A surface rich in arginine and lysine poses a particular chemical problem: its side chains are long, flexible and well hydrated, and a binder must make up for the water and freedom of movement they lose. The target here, a transcriptional repressor from Mesoaciditogaceae (possibly one domain of it), presents such a surface across helices and loops.

Target sequence: MDKSPFRLTYQRKVILEELKNLGNHPTVDELYLSVKKRLPRISMSTVYRGLEVLSKNGFIKKLEPIDTQKRFDSNVNDHFHFYCTNSGKVEDVLMMDESELLKKIEAVEREIERSGAYEVKGYNLEFFGVCKKSKSKK

Starting design, a helical minibinder of 89 residues: SRVERELRRILRKYIRKFLKVMGKKGMTFEIFQAHVSNGVPDPAAQFILNDLNQAVDDLEEKYGISDSAMNRLIWQVGPEVFEEVAAEL

Predicted complex (target, then binder):
Amino acid sequence: MDKSPFRLTYQRKVILEELKNLGNHPTVDELYLSVKKRLPRISMSTVYRGLEVLSKNGFIKKLEPIDTQKRFDSNVNDHFHFYCTNSGKVEDVLMMDESELLKKIEAVEREIERSGAYEVKGYNLEFFGVCKKSKSKK
Amino acid sequence: SRVERELRRILRKYIRKFLKVMGKKGMTFEIFQAHVSNGVPDPAAQFILNDLNQAVDDLEEKYGISDSAMNRLIWQVGPEVFEEVAAEL
Repeated sequence: MDKSPFRLTYQRKVILEELKNLGNHPTVDELYLSVKKRLPRISMSTVYRGLEVLSKNGFIKKLEPIDTQKRFDSNVNDHFHFYCTNSGKVEDVLMMDESELLKKIEAVEREIERSGAYEVKGYNLEFFGVCKKSKSKK
Repeated sequence: SRVERELRRILRKYIRKFLKVMGKKGMTFEIFQAHVSNGVPDPAAQFILNDLNQAVDDLEEKYGISDSAMNRLIWQVGPEVFEEVAAEL
């Protein structure tokens, strides 16, 4: 009997584990360096292929920031990210009540449509700026 | 099919290598697949499993087969191939 809907190999498990351990939305290159410590013979192409399979099967999320390298997130439930211009990192934004945020977004959409010039089909909500913790000056 | 014939060839090659290193006592295809998923402490055996996985990845790319379809095929043909190889050793 099939025990998994896809091939969950040891290499792919290591990739997923290292992505979770890093927790900083790494690029393929950053993840590769971490994975290579555990799997010295692994190639970049094997890591990339593993990420594509994991993403396609819903275990991770591919993040595609404008004009920068793709990044990966092991938390598939994240809705919002902060792109730190001072470090080049991506951080999760904690939302206390997403339903209240969604109501506010709907109100903005209705306001845009009020003139009759537009029909809103969707939105992207990405934040960028300075991350003030230990990386705010660097 | 061509994919199945190539997969059987790949499985025979790497199952044989693996069993020569690890032995066949108590080994089933299900246990073998658990090792593929969880790894093994023996480095030579682990390199064999890594090479197997690379060969299967290459086969997926060659024929444009989804990973899930390949997994189903592996479980469909793998037990028979395993028993054949084990009997040869």

Each mutant is made from the best design so far, and all mutations are in the binder. The structures and binding effects are computed rather than measured, so they may be mistaken.

## Mutant 1: D58Q

For the D58Q mutant, we would expect stronger binding than for the starting design. Asp58, on binder helix 3, forms a salt bridge with target Arg49, whereas Gln58 has no lasting partner. The hydrogen bond from binder Gln54 to target Thr46 also disappears. These losses do not explain the improvement. D58Q is carried forward.

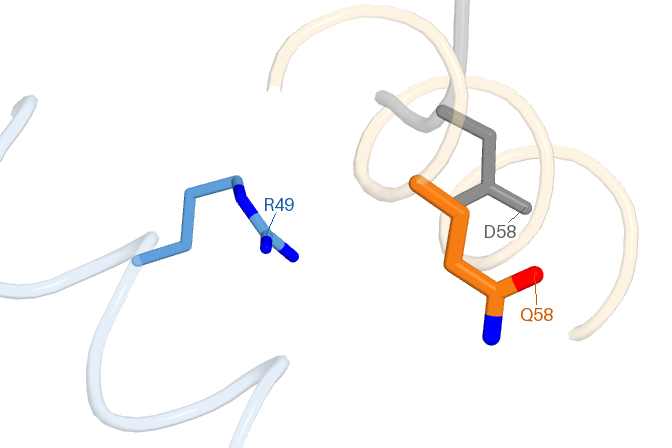
D58Q beside target Arg49, with the old side chain in gray, the new one in orange and the target in blue. Each close-up shows one of several predicted models, with close polar atoms joined by dashes; some don't hold up in repeat predictions, and the text doesn't count them.

## Mutant 2: M70F

With M70F, predicted binding deteriorates. Met70, on binder helix 4, only grazes target Arg7, and phenylalanine finds no stable contact. Target Arg7 also loses a backbone hydrogen bond with binder Asn53 and its packing against binder Asp67, suggesting that the rigid ring disturbs its neighbors. Met70 stays.

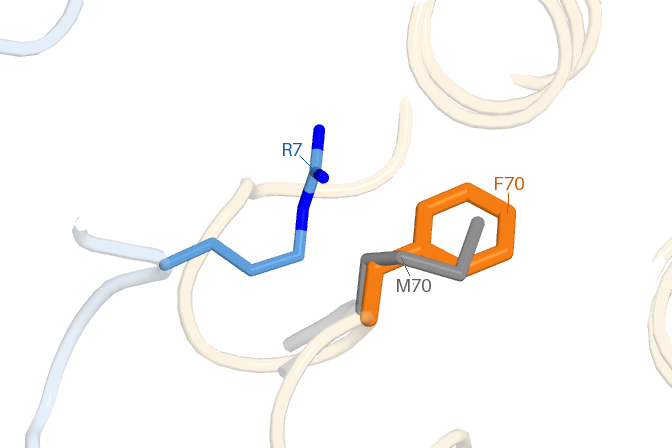
M70F beside target Arg7.

## Mutant 3: V56F+E61D+D67E

Adding V56F+E61D+D67E should make binding much weaker. In the binder, Val56 on helix 3 rests against target Arg7, Glu61 brushes target Arg49, and Asp67 on helix 4 forms salt bridges with target Arg7 and Arg12. The mutant cannot be placed reliably on the target. A bulky ring and a longer acid may crowd Arg7, but no single mutation can be blamed, and none is kept.

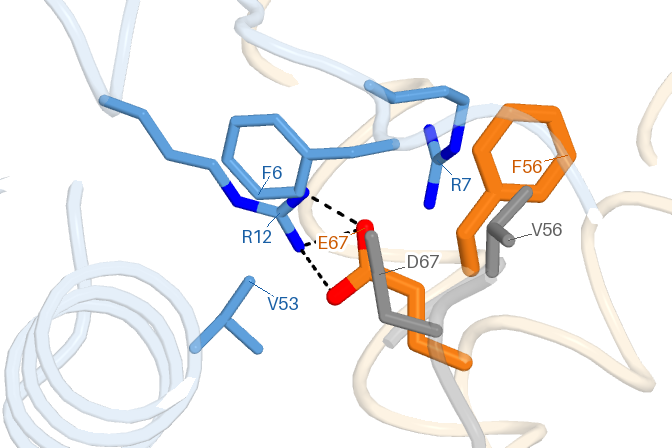
D67E and V56F with target Phe6, Arg7, Arg12 and Val53.

## Mutant 4: V36D+N50R+E61D

V36D+N50R+E61D appears highly detrimental to predicted binding. Val36, on binder helix 2, shares a main-chain hydrogen bond with target Tyr10. On binder helix 3, Asn50 lies against target Gln11 and Glu61 just reaches target Arg49. No dependable complex emerges after mutation. New charges may be costly to bury here, though their effects cannot be separated. The set is discarded.

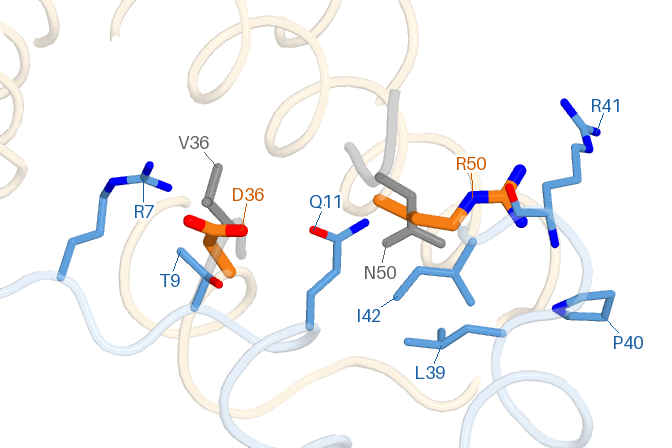
N50R and V36D with target residues including Thr9, Gln11 and Arg41.

## Mutant 5: S37Q+N53Q+I65V

For S37Q+N53Q+I65V, we would expect weaker binding than for the best design so far. Ser37, on binder helix 2, hydrogen bonds to target Lys13 and to the backbone of target Leu8 and Tyr10. Binder Asn53, on helix 3, hydrogen bonds to target Arg7, while binder Ile65 sits in a loop without a steady partner.

The mutant's position on the target is uncertain. Hydrogen bonds depend on distance, so the longer glutamines may overshoot, although neither is tested alone. The mutations are dropped.

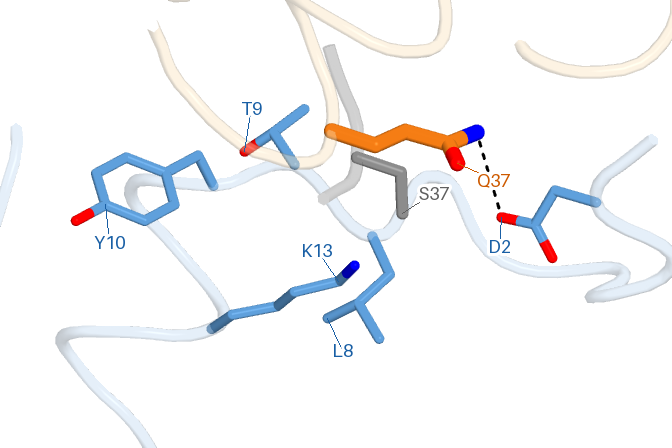
S37Q with target Asp2, Leu8, Thr9, Tyr10 and Lys13.

## Mutant 6: D57S

With D57S, predicted binding deteriorates sharply. Asp57, on binder helix 3, forms salt bridges with target Arg7 and Arg12 and lies against target Arg49. With serine, no convincing bound arrangement is found. Serine gives up both charge and bulk, and either loss could leave these arginines poorly supported. Asp57 stays.

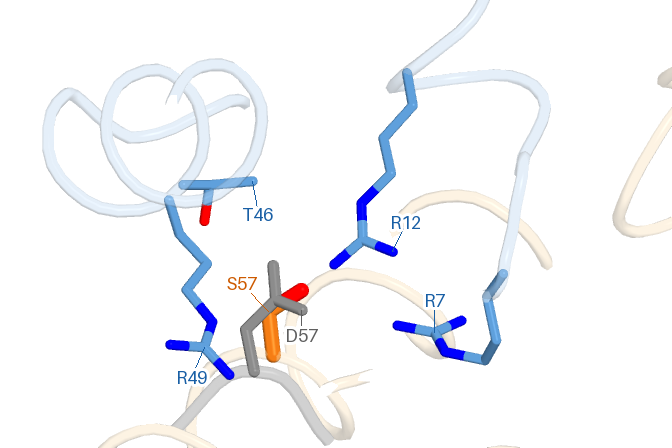
D57S with target Arg7, Arg12, Thr46 and Arg49.

## Mutant 7: N71V

Introducing N71V should weaken binding. Asn71, on binder helix 4, touches target Phe6 and Arg7 and hydrogen bonds to the backbone of target Ser4. Valine preserves the packing but has no polar group for that bond, a plausible reason for the decline. Binder Ser37 also loses a hydrogen bond to target Lys13. Asn71 is retained.

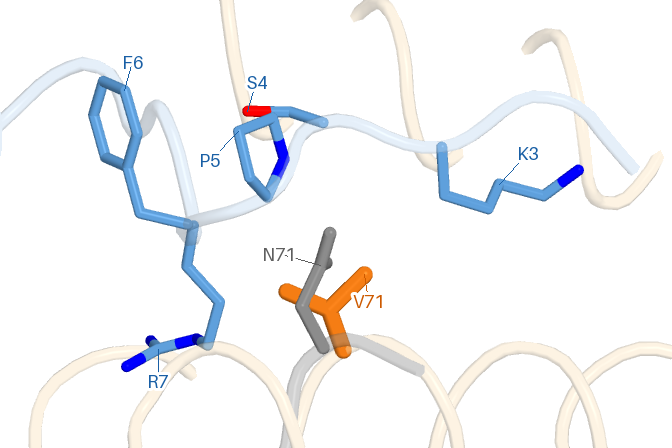
N71V beside the target segment from Lys3 to Arg7.

## Mutant 8: F47D+E61H

F47D+E61H appears detrimental to modelled binding. Both positions lie on binder helix 3. Asp47 keeps the phenylalanine's contact with target Arg41 and adds a salt bridge, while His61 loses the glutamate's faint contact with target Arg49. Binder Asn53 loses its backbone hydrogen bond to target Arg7, and target Phe6 now meets binder Asp67 instead of Asn71. A new salt bridge thus does not guarantee a net gain, and the pair is set aside.

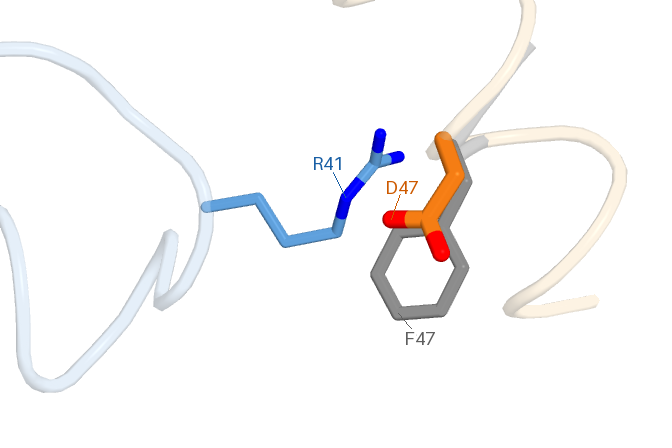
F47D beside target Arg41.

## Mutant 9: D67L

For D67L, we would expect far weaker binding than for the best design so far. Asp67, on binder helix 4, pairs with the charges of target Arg7 and Arg12, hydrogen bonds to the Arg7 backbone and touches target Val53. Leucine has a similar branched shape but can make none of the polar interactions, which may be why no reliable complex is obtained. Asp67 stays.

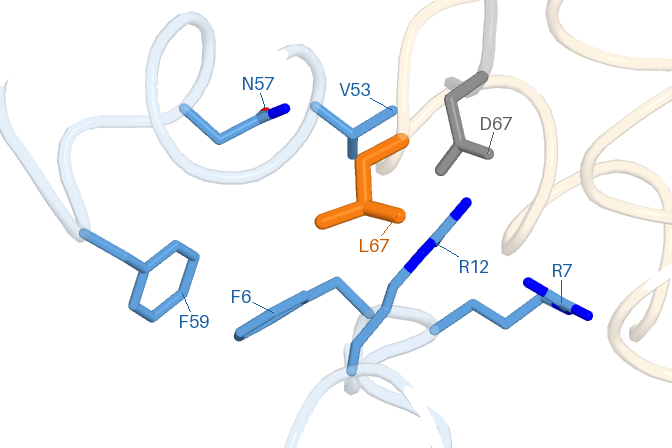
D67L with target residues including Phe6, Arg7, Arg12 and Val53.

## Mutant 10: Q54F

With Q54F, binding is predicted to deteriorate. Gln54, on binder helix 3, lightly touches target Gln11, Arg41 and Thr46. Phenylalanine merely skims target Ser43 and Thr46, and binder Ser37 loses a hydrogen bond to target Lys13. The ring seems to gain too little packing to justify replacing an amide in these polar surroundings. Gln54 is retained.

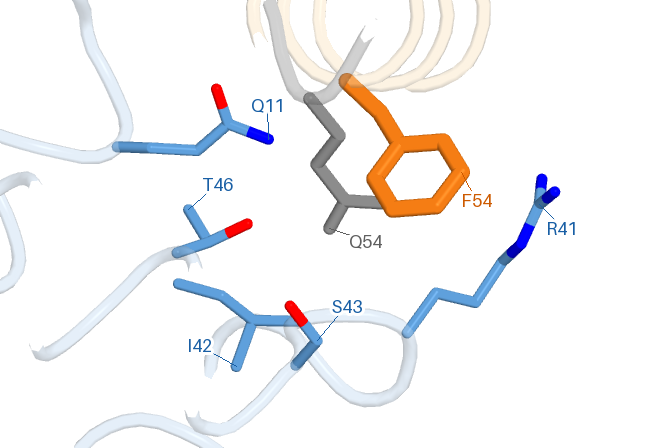
Q54F with target Gln11, Arg41, Ile42, Ser43 and Thr46.

## Mutant 11: Q58R

Adding Q58R should leave binding about the same. Neither side chain at this helix 3 position holds on to the target, although binder Gln54 regains its hydrogen bond to target Thr46. Since glutamine and arginine fare alike, the earlier gain at position 58 may owe more to removing aspartate than to the choice of replacement. Gln58 stays.

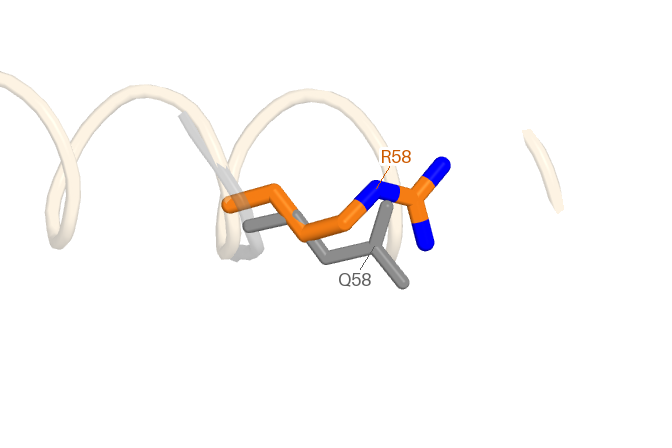
Q58R, with no target residue near enough to be drawn.

## Mutant 12: E61M

E61M appears beneficial to predicted binding. Glu61, on binder helix 3, scarcely reaches target Arg49, whereas methionine settles against it. Arginine offers a hydrocarbon stem and a flat face as well as a charge, and a flexible nonpolar side chain may suit those surfaces.

Target Arg49 also gains packing from binder Glu60 and a hydrogen bond with the backbone of binder Ile65, while binder Gln54 bonds to the backbone of target Ser43. E61M joins D58Q in the best design so far.

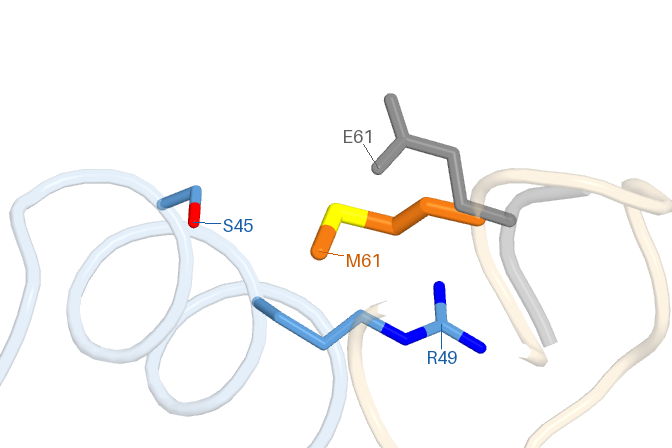
E61M with target Ser45 and Arg49.

## Mutant 13: F47D+N53D

For F47D+N53D, we would expect stronger binding than for the best design so far. On binder helix 3, Asp47 again adds a salt bridge to target Arg41. Asp53 turns the asparagine's hydrogen bond with target Arg7 into a salt bridge, stays against target Thr9, and adds hydrogen bonds to target Thr9 and Gln11. Binder Gln54 loses its bond to the backbone of target Ser43.

Adding charge at position 53 with little change in shape is an attractive explanation, but neither mutation is tested alone. Both are carried forward.

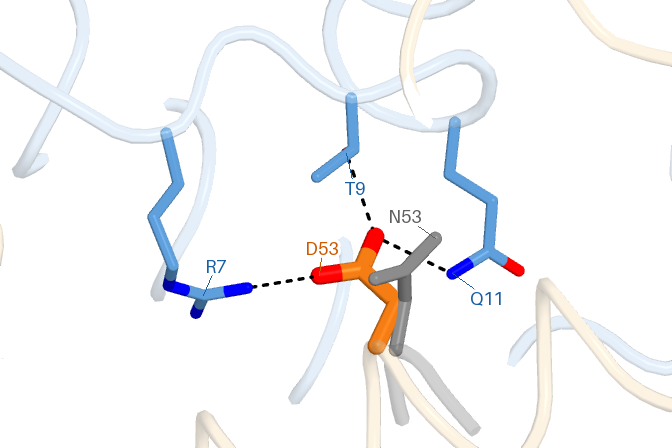
N53D with target Arg7, Thr9 and Gln11.

## Mutant 14: N50F

With N50F, computed binding deteriorates. Asn50, on binder helix 3, rests against target Gln11, and phenylalanine extends that contact to target Arg41 and Ile42. Binder Glu30 newly touches target Met1, but binder Asp47 loses its packing against target Arg41. The ring may be displacing a useful neighbor in a spot better suited to a small amide. Asn50 stays.

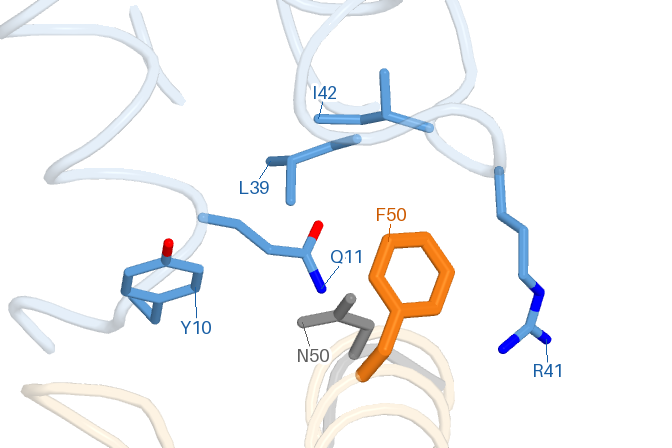
N50F with target Tyr10, Gln11, Leu39, Arg41 and Ile42.

## Mutant 15: E60M

Introducing E60M should make binding much weaker. Glu60, on binder helix 3, forms salt bridges with target Arg7 and Arg49, whereas methionine only brushes target Arg7 and Arg12. Binder Met61 gains packing against target Arg49, but binder Ser37 loses its main-chain bond to target Tyr10, and binder Asn71 parts from target Phe6.

The same substitution is favorable at position 61, probably because the glutamate there was contributing little. Glu60 is retained.

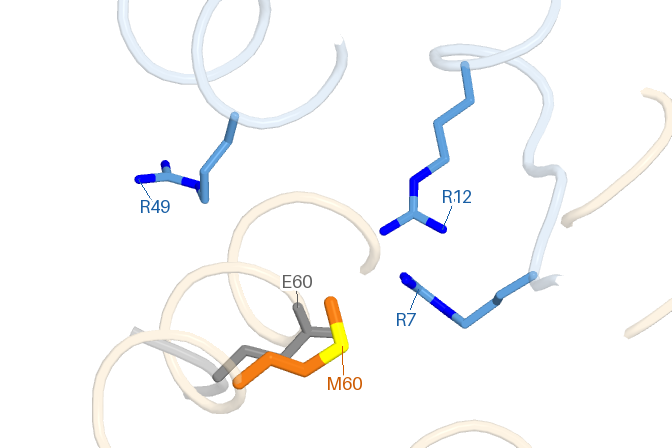
E60M with target Arg7, Arg12 and Arg49.

## Mutant 16: N50K

N50K appears severely detrimental to predicted binding. Lysine keeps the asparagine's contact with target Gln11 but brings a positive charge from binder helix 3 close to target Arg41. Repulsion is a likely cause, consistent with the mutant containing N50R, and the result for neutral phenylalanine suggests that size matters too. Asn50 again stays.

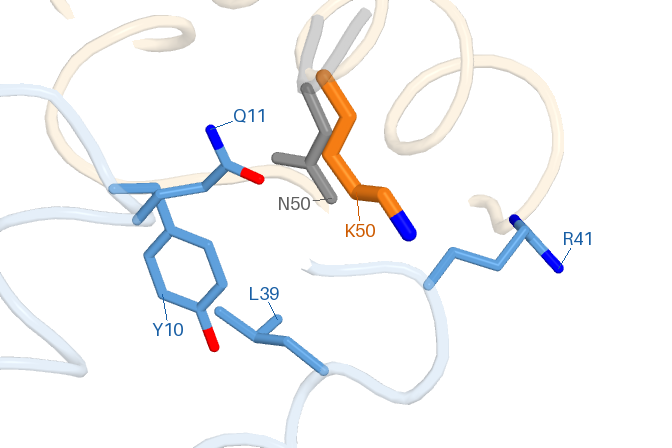
N50K with target Tyr10, Gln11, Leu39 and Arg41.

## Mutant 17: D57T+M70A+E84Q

For D57T+M70A+E84Q, we would expect stronger binding than for the best design so far. Thr57, on binder helix 3, replaces the aspartate's salt bridges to target Arg7 and Arg12 with hydrogen bonds and still lies against target Arg49. On binder helix 4, Ala70 gives up a marginal contact with target Arg7, and position 84 has no steady partner before or after.

Binder Asp53 gains packing against target Gln11, and binder Gln54 reaches target Ile42 and the backbone of target Arg41, though binder Asp47 loses its salt bridge.

Why is threonine tolerated where serine is not? Its extra methyl group may preserve packing, or binder Asp53, absent from the serine mutant, may now supply enough charge near target Arg7. The gain cannot be assigned to any one mutation, and all three are kept.

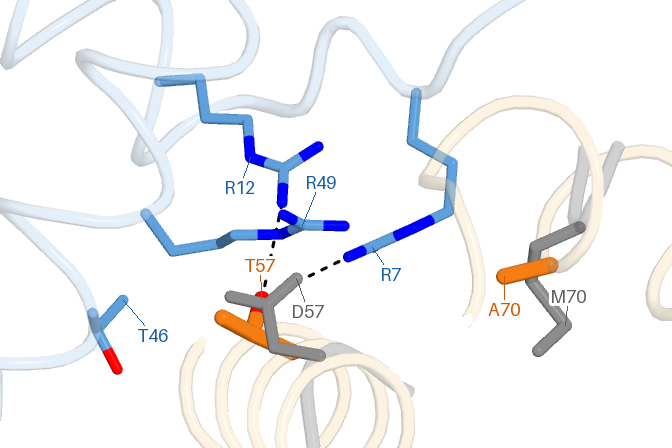
D57T and M70A with target Arg7, Arg12, Thr46 and Arg49.

## What the target asks of a binder

The best design overall carries F47D+N53D+D57T+D58Q+E61M+M70A+E84Q. It is predicted to bind far better than the starting design, and its interface is modelled with confidence.

Final sequence: SRVERELRRILRKYIRKFLKVMGKKGMTFEIFQAHVSNGVPDPAAQDILNDLDQAVTQLEMKYGISDSAANRLIWQVGPEVFEQVAAEL

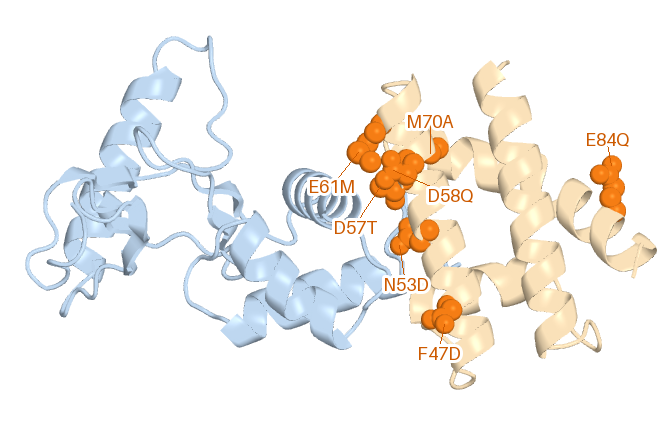
The final complex, with the target in pale blue, the binder in pale orange and side chains that differ from the start as orange spheres.

The predictions favor precisely placed acids around the target's arginines. Binder Asp53, Glu60 and Asp67 converge on target Arg7. The latter two also engage target Arg12, and Glu60 reaches target Arg49. Nearby, binder position 57 accommodates aspartate or, in the final combination, threonine. Acid is not favored everywhere: the binder fares better with methionine at 61, against target Arg49, and with glutamine or arginine at 58.

Around this center, the predictions favor retaining hydrogen bonds to the target's backbone. Binder Val36 and the small, polar Ser37 hold target Tyr10, the amide of binder Asn71 holds target Ser4, and binder Gln54 holds target Arg41 and Ser43. Binder Asp47 and Asp51 meet target Arg41 through packing and a salt bridge, respectively, while binder position 50 does best with a small, neutral amide.

The changes to avoid in the binder, by these predictions, are nonpolar replacements at 60, 67 and 71, positive charge at 50, serine at 57, and phenylalanine at 50, 54 or 70.